Engineer: A phenylalanine on a helix stands out at this site. What protein is it part of?

Analyst: A Sel1 repeat family protein from Mortierellaceae, possibly just one domain. All structures and outcomes here are computed, and none is confirmed by experiment.

Engineer: These are the sequences.

Target: MEWYLKAASQGCAAAQINIGVLYEQGHGVPQDYAQAADWYFRAARHGLVDAQHNIGVFFELGQGLPQDYSKAMEWYQKAAEKGHLGSRERLVALKEQGHGVRKDTKKQGILRRFFN

Starting antibody Fv: VH: EVQLQQSGPELVQPGASVKISCKTSGYNFTSNKIHWVKQSHGKSLEWIGGIDPFDGKTSYKQSFKDKATLTVDKSSSTAYMELNSLTSEDSAVYYCATDSFKYWGQGTLVTVSA VL: DILLTQSPAILSVSPGERVSFSCRASQSVISLLHWFQQRINGSPRLLIEYGEDLVSGIPSRFSGSGSGTDFTLTINSVESEDIADYYCQQSYKEPLTFGSGTKLEIK

Predicted starting complex, target first:
């Protein structure tokens, strides 16, 4: 945790997503989905595709964020446009379930990043 | 093009009810919640509630639970808000908007006369 | 309910000036804070999503910053078409809430 906090304070997006994962899983800190979401938003602002996907998952499941399939699909779309396969799969699955069937514009996939 | 077209202005007497329509086009109606927002003259925006057209589930600000009723008609891609037991405090412009608040109706002026 | 406090109530600036709008939440909303413009007789128009994300079609002179409880909307060079009321709105918890607004005037 301490090494990730130092790197995150210097703007390292990979450290930010890893801190999010630690809060999501409760490893070394009490589990806190809201804190996980906050760190994923910080990482997503740097364009990290995996953080965009994880935000989508949090909206889809209502973990730390209020459940909202439309918002989940918006975030999955951002990641899918950058080549994220899991997000594309979630988009297809949600459309087949009748959610977010938009002309424009998709698992539980918790992706961890680790930096030294 | 996404559009939300609301019904026209209403002039009503105290104690009456009014039903405002919000007809949507340019997207799949069931893919997005519809929110309703009140704006009294010269004041900020106040969230009334929302409805998910997919399953008809609603949520309301507590102060509007007995005032407003939200419904949808999937066949016409239209959301409705009914306001009951109107008083002068209900005079306002009422908006519908999509879940992200990216698209808004033009507003419906409701005036409750004495 | 999450209270959003906007300050100041009125900003009066000259064209070309930089202006900033403040929004403070009574509790953390993470990044679920959004900014709207409302011109006289108009519907609200979404400018910024999730604190900092510029909405497609909005001029690049608009930007947002902040997370948690303190958020700022900035216009880096005000134009006459920017005369409007500006609102923040949170989507973190129901009831969804809007700030009291800041009116932008041009001297």
């Amino acid at each position: 945790m301490e090494w990730y906090l130092k790197a995150a304070s210097q703007g390292c997006a990979a450290a930010q997503i890893n801190i999010g994962v630690l809060y999501e899983q409760g490893h070394g800190v009490p589990q806190d989905y809201a804190q996980a979401a906050d760190w994923y938003f910080r990482a997503a602002r740097h364009g990290l595709v995996d953080a965009q996907h994880n935000i989508g998952v949090f909206f889809e499941l209502g973990q730390g964020l209020p459940q909202d399939y439309s918002k989940a699909m918006e975030w999955y779309q951002k990641a899918a446009e950058k080549g994220h396969l899991g997000s594309r799969e979630r988009l297809v699955a949600l459309k087949e379930q009748g959610h977010g069937v938009r002309k424009d514009t998709k698992k539980q996939g918790i992706l961890r990043r680790f930096f030294n | 093009e996404v559009q939300l077209q609301q019904s026209g202005p209403e002039l009503v007497q105290p104690g009456a009810s009014v039903k405002i329509s919000c007809k949507t086009s340019g997207y799949n109606f069931t893919s997005n919640k519809i929110h309703w927002v009140k704006q009294s003259h010269g004041k900020s925006l106040e969230w009334i509630g929302g409805i998910d057209p997919f399953d008809g589930k609603t949520s309301y600000k507590q102060s509007f639970k007995d005032k407003a009723t939200l419904t949808v008609d999937k066949s016409s891609s239209t959301a409705y808000m009914e306001l009951n037991s109107l008083t002068s405090e209900d005079s306002a412009v009422y908006y519908c908007a999509t879940d992200s608040f990216k698209y808004w109706g033009q507003g419906t002026l409701v005036t409750v006369s004495a | 309910d999450i209270l959003l406090t906007q300050s100041p109530a009125i900003l009066s600036v000259s064209p070309g000036e930089r202006v900033s709008f403040s929004c403070r939440a009574s509790q953390s909303v993470i990044s679920l804070l959004h900014w709207f413009q409302q011109r006289i007789n108009g519907s609200p128009r979404l400018l910024i999503e999730y604190g900092e994300d510029l909405v497609s079609g909005i001029p690049s002179r608009f930007s947002g910053s902040g997370s948690g409880t303190d958020f700022t909307l900035t216009i880096n060079s005000v134009e006459s078409e920017d005369i409007a009321d500006y609102y923040c709105q949170q989507s973190y918890k129901e009831p969804l809430t809007f700030g009291s607004g800041t009116k932008l005037e041009i001297k």

Numbering is sequential along each chain. H: and L: mark the heavy and light chains, and unprefixed residues are the target's. How does the antibody sit?

Analyst: Light-chain CDR1 and CDR2 surround that phenylalanine, Phe41, and reach Arg45. The heavy chain lies along Gly98 to Val101. This design is the first parent, and a mutant replaces it only by ranking better.

Engineer: What does H:S100T/L:S31P do?

Analyst: It is predicted to be tolerated, with no gain, so the parent stays. L:Pro31 gives up serine's hydrogen bond to Arg45 but lies against Asp38 as well as Phe41, while L:Ser67 gains a hydrogen bond to Asp38. H:Thr100 meets Lys71, whereas serine only grazed Glu74. L:Ile30 loses Ala37 and Phe41, so gains and losses may cancel.

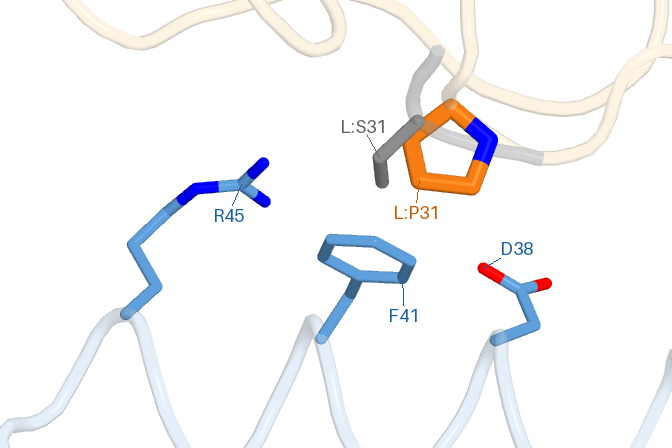
L:S31P with Asp38, Phe41 and Arg45, showing the old side chain in gray, the new one in orange and target residues in blue. Here and below, any dashes link polar atoms that lie close in one sampled model; a bond that most other predictions lack is treated as absent in the text.

Engineer: And H:D99P/L:S31V?

Analyst: Predicted binding is reduced. Proline removes the like-charge pairing of H:Asp99 with Asp68 but hardly reaches Ser70. L:Val31 keeps Phe41 and cannot hydrogen bond to Arg45. The pose shifts, taking L:Leu32 off Phe59 and Pro66, which may outweigh the charge relief.

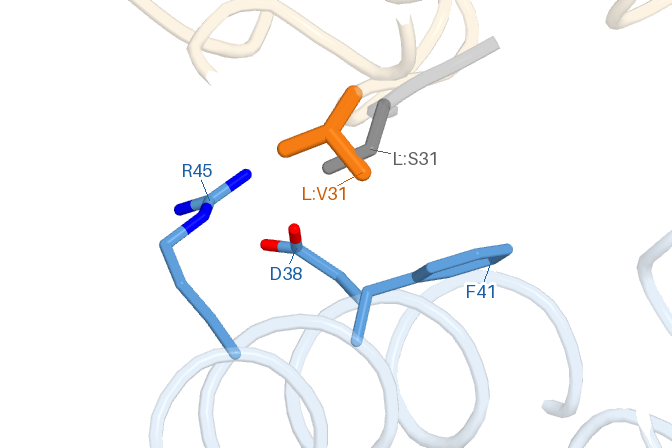
L:S31V with Asp38, Phe41 and Arg45.

Engineer: How does H:F54Y/L:G51T fare?

Analyst: It ranks far worse, with no reliable placement on the target. In the parent, H:Phe54 rests on Gly98 and His99, and L:Gly51 just brushes Arg45. A branched threonine could crowd the CDR2 turn, but this pair cannot separate the two mutations.

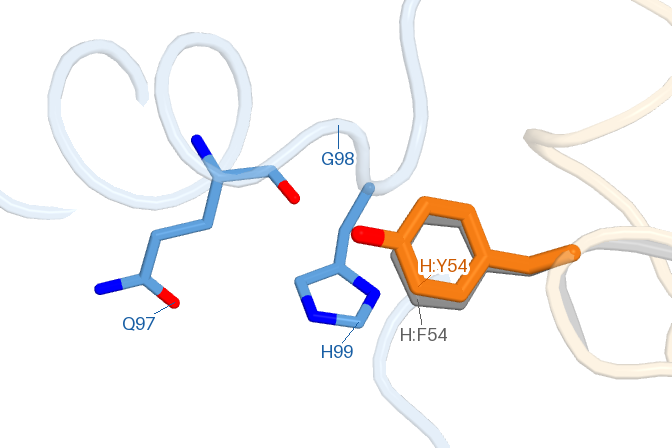
H:F54Y laid onto the parent's pose, with Gln97, Gly98 and His99.

Engineer: What about changing both serines at 31, H:S31Y/L:S31G?

Analyst: That is predicted to be severely damaging, and the binding mode becomes uncertain. H:Ser31 sits against Gly100, where tyrosine may be too large. Glycine removes the L:Ser31 side chain that touches Phe41 and bonds to Arg45.

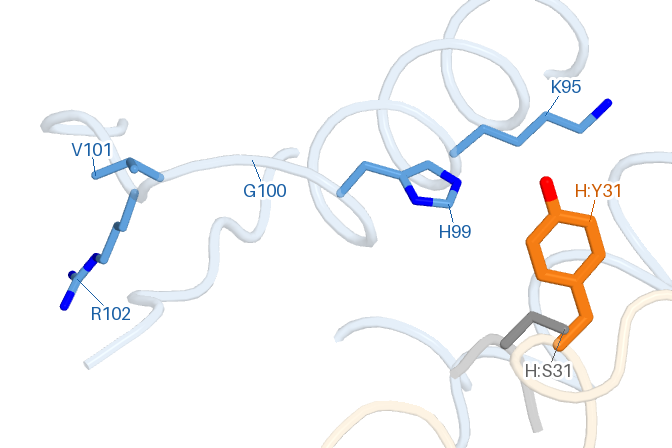
H:S31Y with His99, Gly100 and Val101.

Engineer: L:I30T/L:Y50L?

Analyst: Predicted binding is sharply reduced, and no dependable complex emerges. The parent's L:Ile30 covers Ala34, Ala37, Asp38 and Phe41. L:Tyr50 nestles against Phe41, Phe59 and Trp75, and hydrogen bonds to Trp75 and, through backbone, to Arg45. Threonine is smaller and more polar, and leucine lacks the ring and hydroxyl, so both patches plausibly suffer.

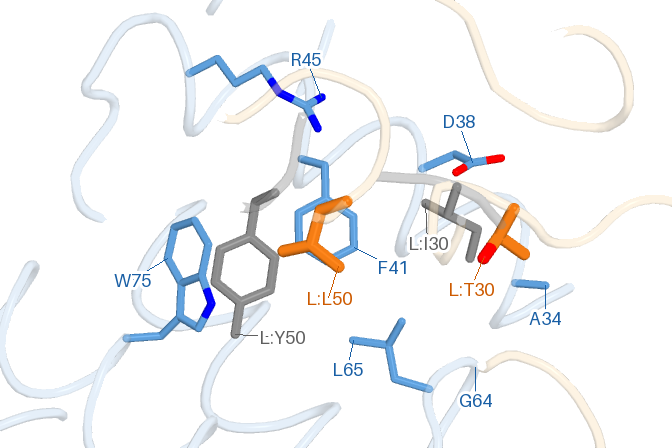
L:I30T/L:Y50L with Ala34, Asp38, Phe41, Arg45 and Trp75.

Engineer: Suppose position 30 stays hydrophobic, in L:I30L/L:S91W.

Analyst: This mutant ranks much worse and cannot be placed with confidence. Leucine branches differently from isoleucine and may fit the helix less well. L:Ser91 lies at the fringe of Pro66 and Lys71, where there may be no room for tryptophan.

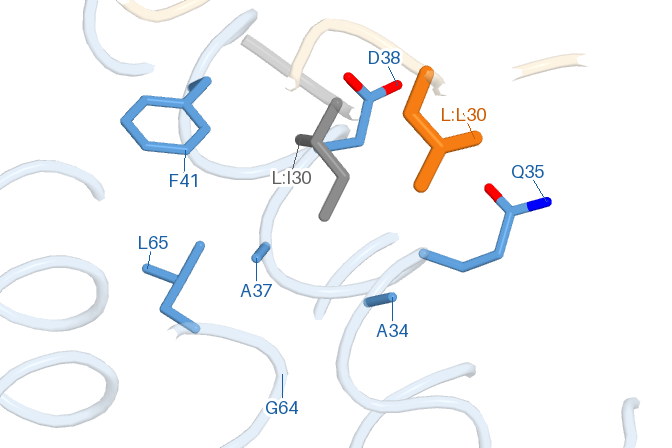
L:I30L with Ala34, Ala37, Asp38 and Phe41.

Engineer: And L:I30S/L:S91W?

Analyst: It too is predicted to be heavily damaging, with the pose unresolved. Serine strips away the nonpolar surface that L:Ile30 offers the helix. The shared L:Trp91 is a suspect in both mutants, though neither keeps the isoleucine.

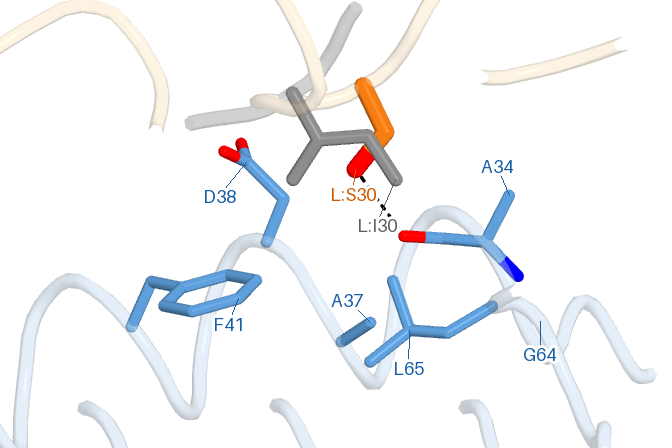
L:I30S with Ala34, Ala37, Asp38 and Phe41.

Engineer: What happens with H:S100I/L:Y50F?

Analyst: Predicted binding is greatly reduced, leaving no trustworthy pose. Phenylalanine keeps the ring of L:Tyr50 but lacks the hydroxyl to bond with Trp75. Isoleucine also puts hydrophobic bulk near charged Glu74, so the hydroxyl may not be the whole explanation.

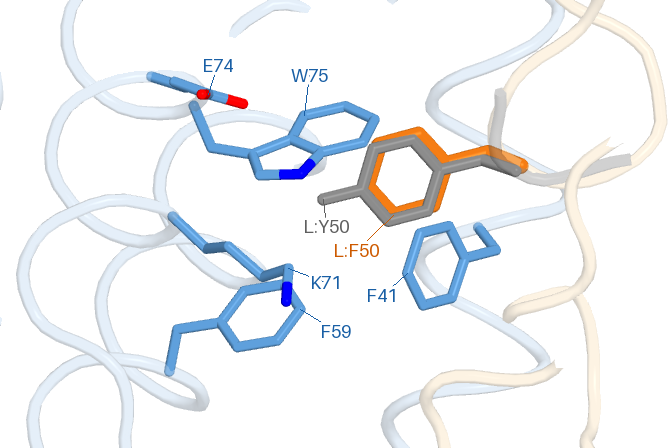
L:Y50F laid onto the parent's pose, with Phe41, Phe59 and Trp75.

Engineer: How about L:S31W/L:Y50Q?

Analyst: It ranks worse. L:Trp31 reaches Phe41 and Phe59, but L:Gln50 only skims Lys71 and Trp75, losing tyrosine's packing and hydrogen bonds. The pose moves, and L:Ile30 leaves Ala34, Ala37 and Phe41. A ring at 31 apparently does not replace the one at 50.

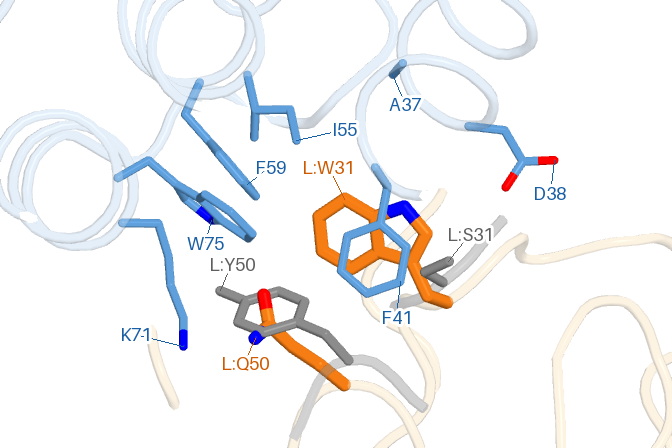
L:S31W/L:Y50Q with Phe41, Phe59, Lys71 and Trp75.

Engineer: L:E49Y/L:Y92L?

Analyst: The pair is predicted to be damaging. Replacing framework L:Glu49 removes a like charge near Glu74, but the tyrosine makes only glancing contact with Lys78. L:Leu92 keeps light contact with Gly64 and Pro66 and loses Ala34. The antibody shifts and L:Tyr50 loses its backbone bond to Arg45, a possible reason for the drop.

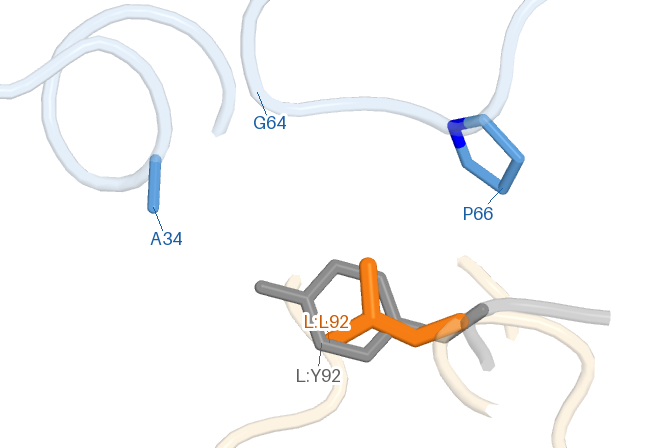
L:Y92L with Ala34, Gly64 and Pro66.

Engineer: What does H:S31G/L:S31P give?

Analyst: Predicted binding is improved, and this becomes the parent. L:Pro31 again trades the Arg45 bond for a seat against Asp38 and Phe41, with L:Ser67 bonding to Asp38. H:Gly31 retains only faint contact with Gly100 and Ser70, while L:Ile30 loses Ala37 and Phe41 and L:Leu32 loses Phe59. The proline brought no gain alongside H:S100T, so its partner seems to matter, but the contacts do not show why.

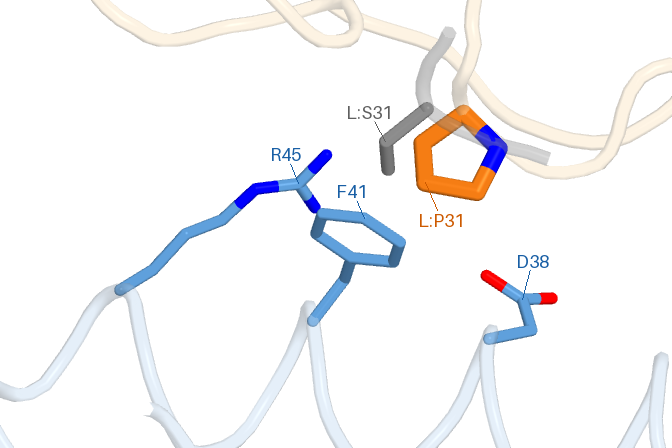
L:S31P with Asp38, Phe41 and Arg45.

Engineer: From that parent, L:I30F/L:Y92K?

Analyst: It ranks far worse, without a credible docked structure. L:Ile30 now rests on Ala34 and Asp38, where a phenyl ring may be too bulky. Lysine replaces L:Tyr92 with a charge beside Ala34, Gly64 and Pro66, none of which can neutralize it.

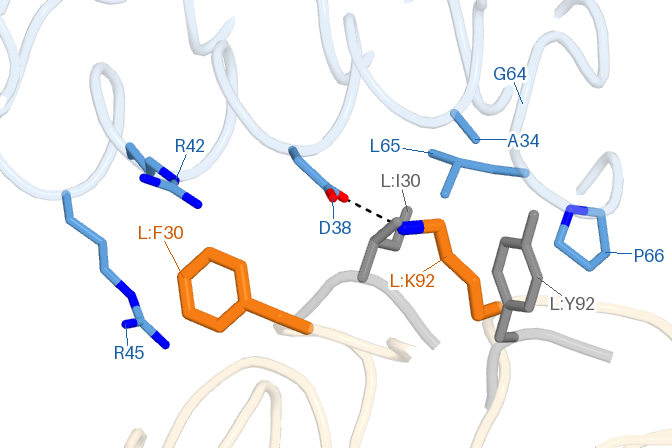
L:I30F/L:Y92K with Ala34, Asp38, Gly64 and Pro66.

Engineer: And L:Y50D/L:E52I?

Analyst: Predicted binding is reduced. L:Asp50 and L:Glu49 form salt bridges with Lys71, and L:Leu32 regains Phe59, but tyrosine's contacts with Phe41, Trp75 and Arg45 go. L:Ile52 still touches Arg45 without glutamate's salt bridge. The new charge pairs seem not to repay those losses.

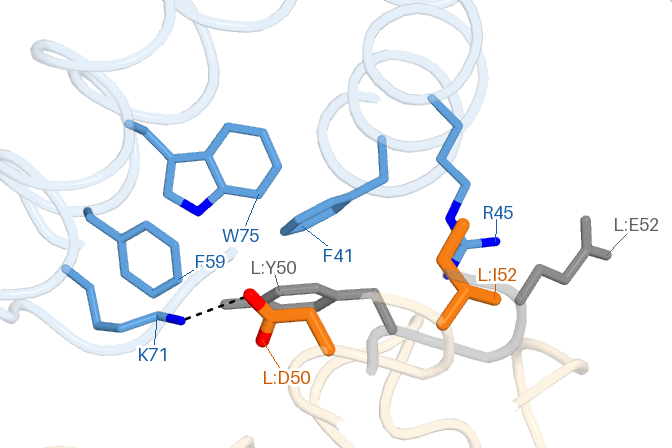
L:Y50D/L:E52I with Phe41, Arg45, Lys71 and Trp75.

Engineer: What about H:N28S/H:F54Y?

Analyst: Predicted binding is essentially unchanged, so the parent stays. The backbone hydrogen bond from H:28 moves from Gly100 to Val101, and the ring at H:54 moves from Gly98 to His99. Tyrosine is tolerated here, which hints that L:G51T caused the earlier loss, although the parent differs.

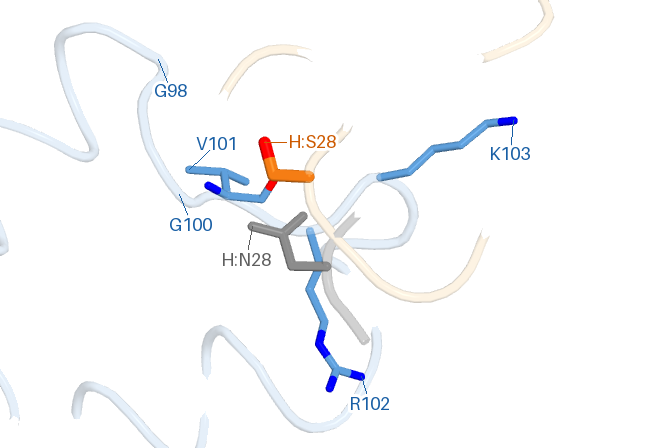
H:N28S with Gly100, Val101 and Arg102.

Engineer: H:G31S/H:F54K?

Analyst: That mutant ranks worse. The restored H:Ser31 settles against Gly100, and H:Lys54 touches His99 where phenylalanine covered Gly98. A flat ring may suit this surface better than a flexible, charged chain, but the reversion could also contribute.

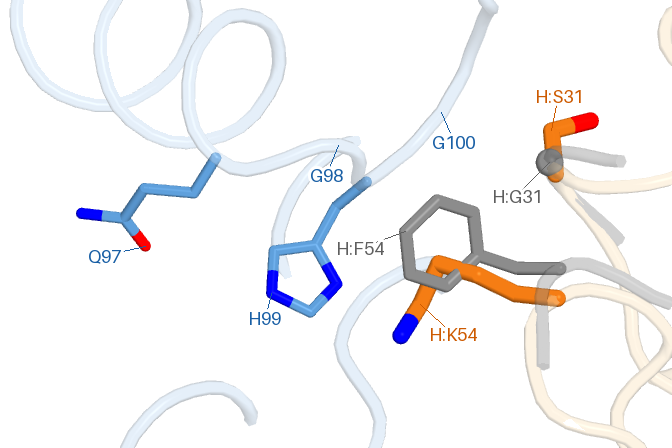
H:G31S/H:F54K with Gly98, His99 and Gly100.

Engineer: How does H:F54H/L:P31R do?

Analyst: It is predicted to be damaging. The smaller, more polar H:His54 scarcely reaches Gly98. L:Arg31 keeps Phe41 and forms a salt bridge with Asp38, but approaches the like charge of Arg42. The pose shifts, adding bonds from H:Gly31 to Ser70 and L:Glu49 to Lys71 while breaking those from L:Tyr50 to Arg45 and L:Ser67 to Asp38.

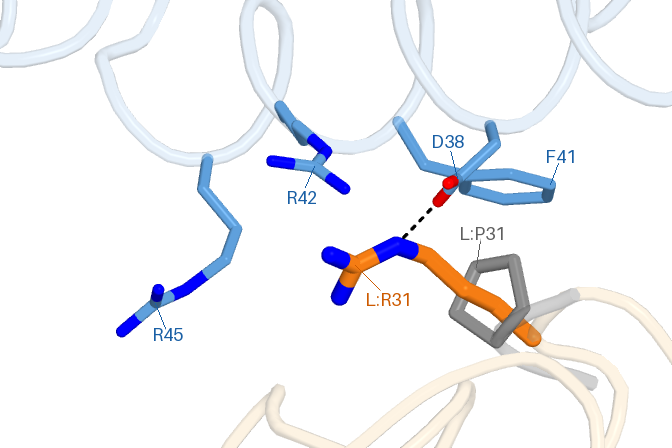
L:P31R with Asp38, Phe41, Arg42 and Arg45.

Engineer: And H:D99N/L:S91D?

Analyst: This is predicted to be advantageous, and it becomes the parent. H:Asn99 keeps aspartate's hydrogen bond to Ser70 without its negative charge near Asp68. L:Asp91 turns serine's marginal contact with Lys71 into a salt bridge. L:Leu32 regains Phe59, though H:Asn28 slips off Val101. Both mutations make electrostatic sense, and neither can be credited alone.

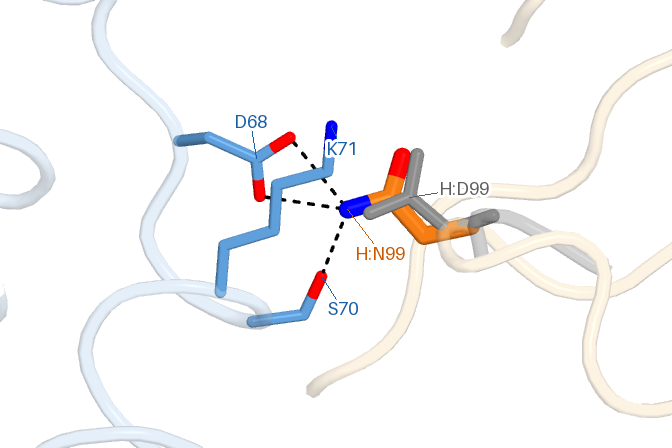
H:D99N with Asp68, Ser70 and Lys71.

Engineer: Which design comes out best overall?

Analyst: That one, carrying H:S31G/H:D99N/L:S31P/L:S91D. It ranks far better than the start, and its predicted interface is moderately confident.

Final sequence: VH: EVQLQQSGPELVQPGASVKISCKTSGYNFTGNKIHWVKQSHGKSLEWIGGIDPFDGKTSYKQSFKDKATLTVDKSSSTAYMELNSLTSEDSAVYYCATNSFKYWGQGTLVTVSA VL: DILLTQSPAILSVSPGERVSFSCRASQSVIPLLHWFQQRINGSPRLLIEYGEDLVSGIPSRFSGSGSGTDFTLTINSVESEDIADYYCQQDYKEPLTFGSGTKLEIK

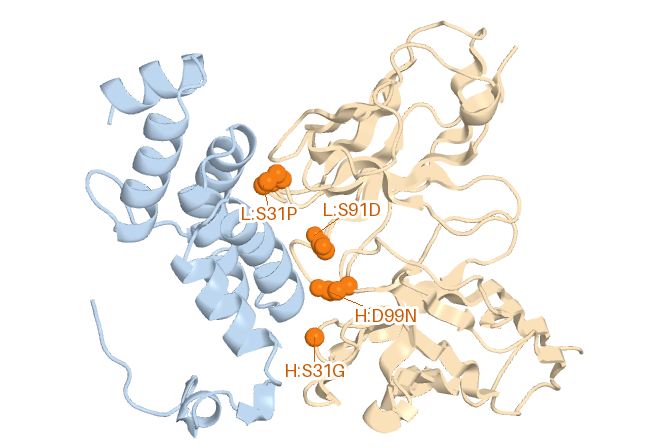
The final complex, with the target in pale blue, the binder in pale orange and side chains that differ from the start as orange spheres.

Engineer: So what does this target want from a binder?

Analyst: The predictions favor nonpolar and aromatic cover around Phe41, from L:Pro31, L:Leu32 and L:Tyr50, whose hydroxyl can also bond to Trp75. L:Ile30 rests against Asp38, which takes a hydrogen bond from L:Ser67. Acids at L:52 and L:53 pair with Arg45, and one at L:91 pairs with Lys71. On the heavy chain, the predictions favor glycine at H:31, a neutral hydrogen-bonding residue at H:99, and phenylalanine or tyrosine at H:54 against Gly98 and His99.

They disfavor replacing L:Ile30 or L:Tyr50, adding bulk at H:31, L:51 or L:91, and gaining a salt bridge at the cost of the surrounding contacts. Because the mutations come in pairs, each single-position preference remains an inference.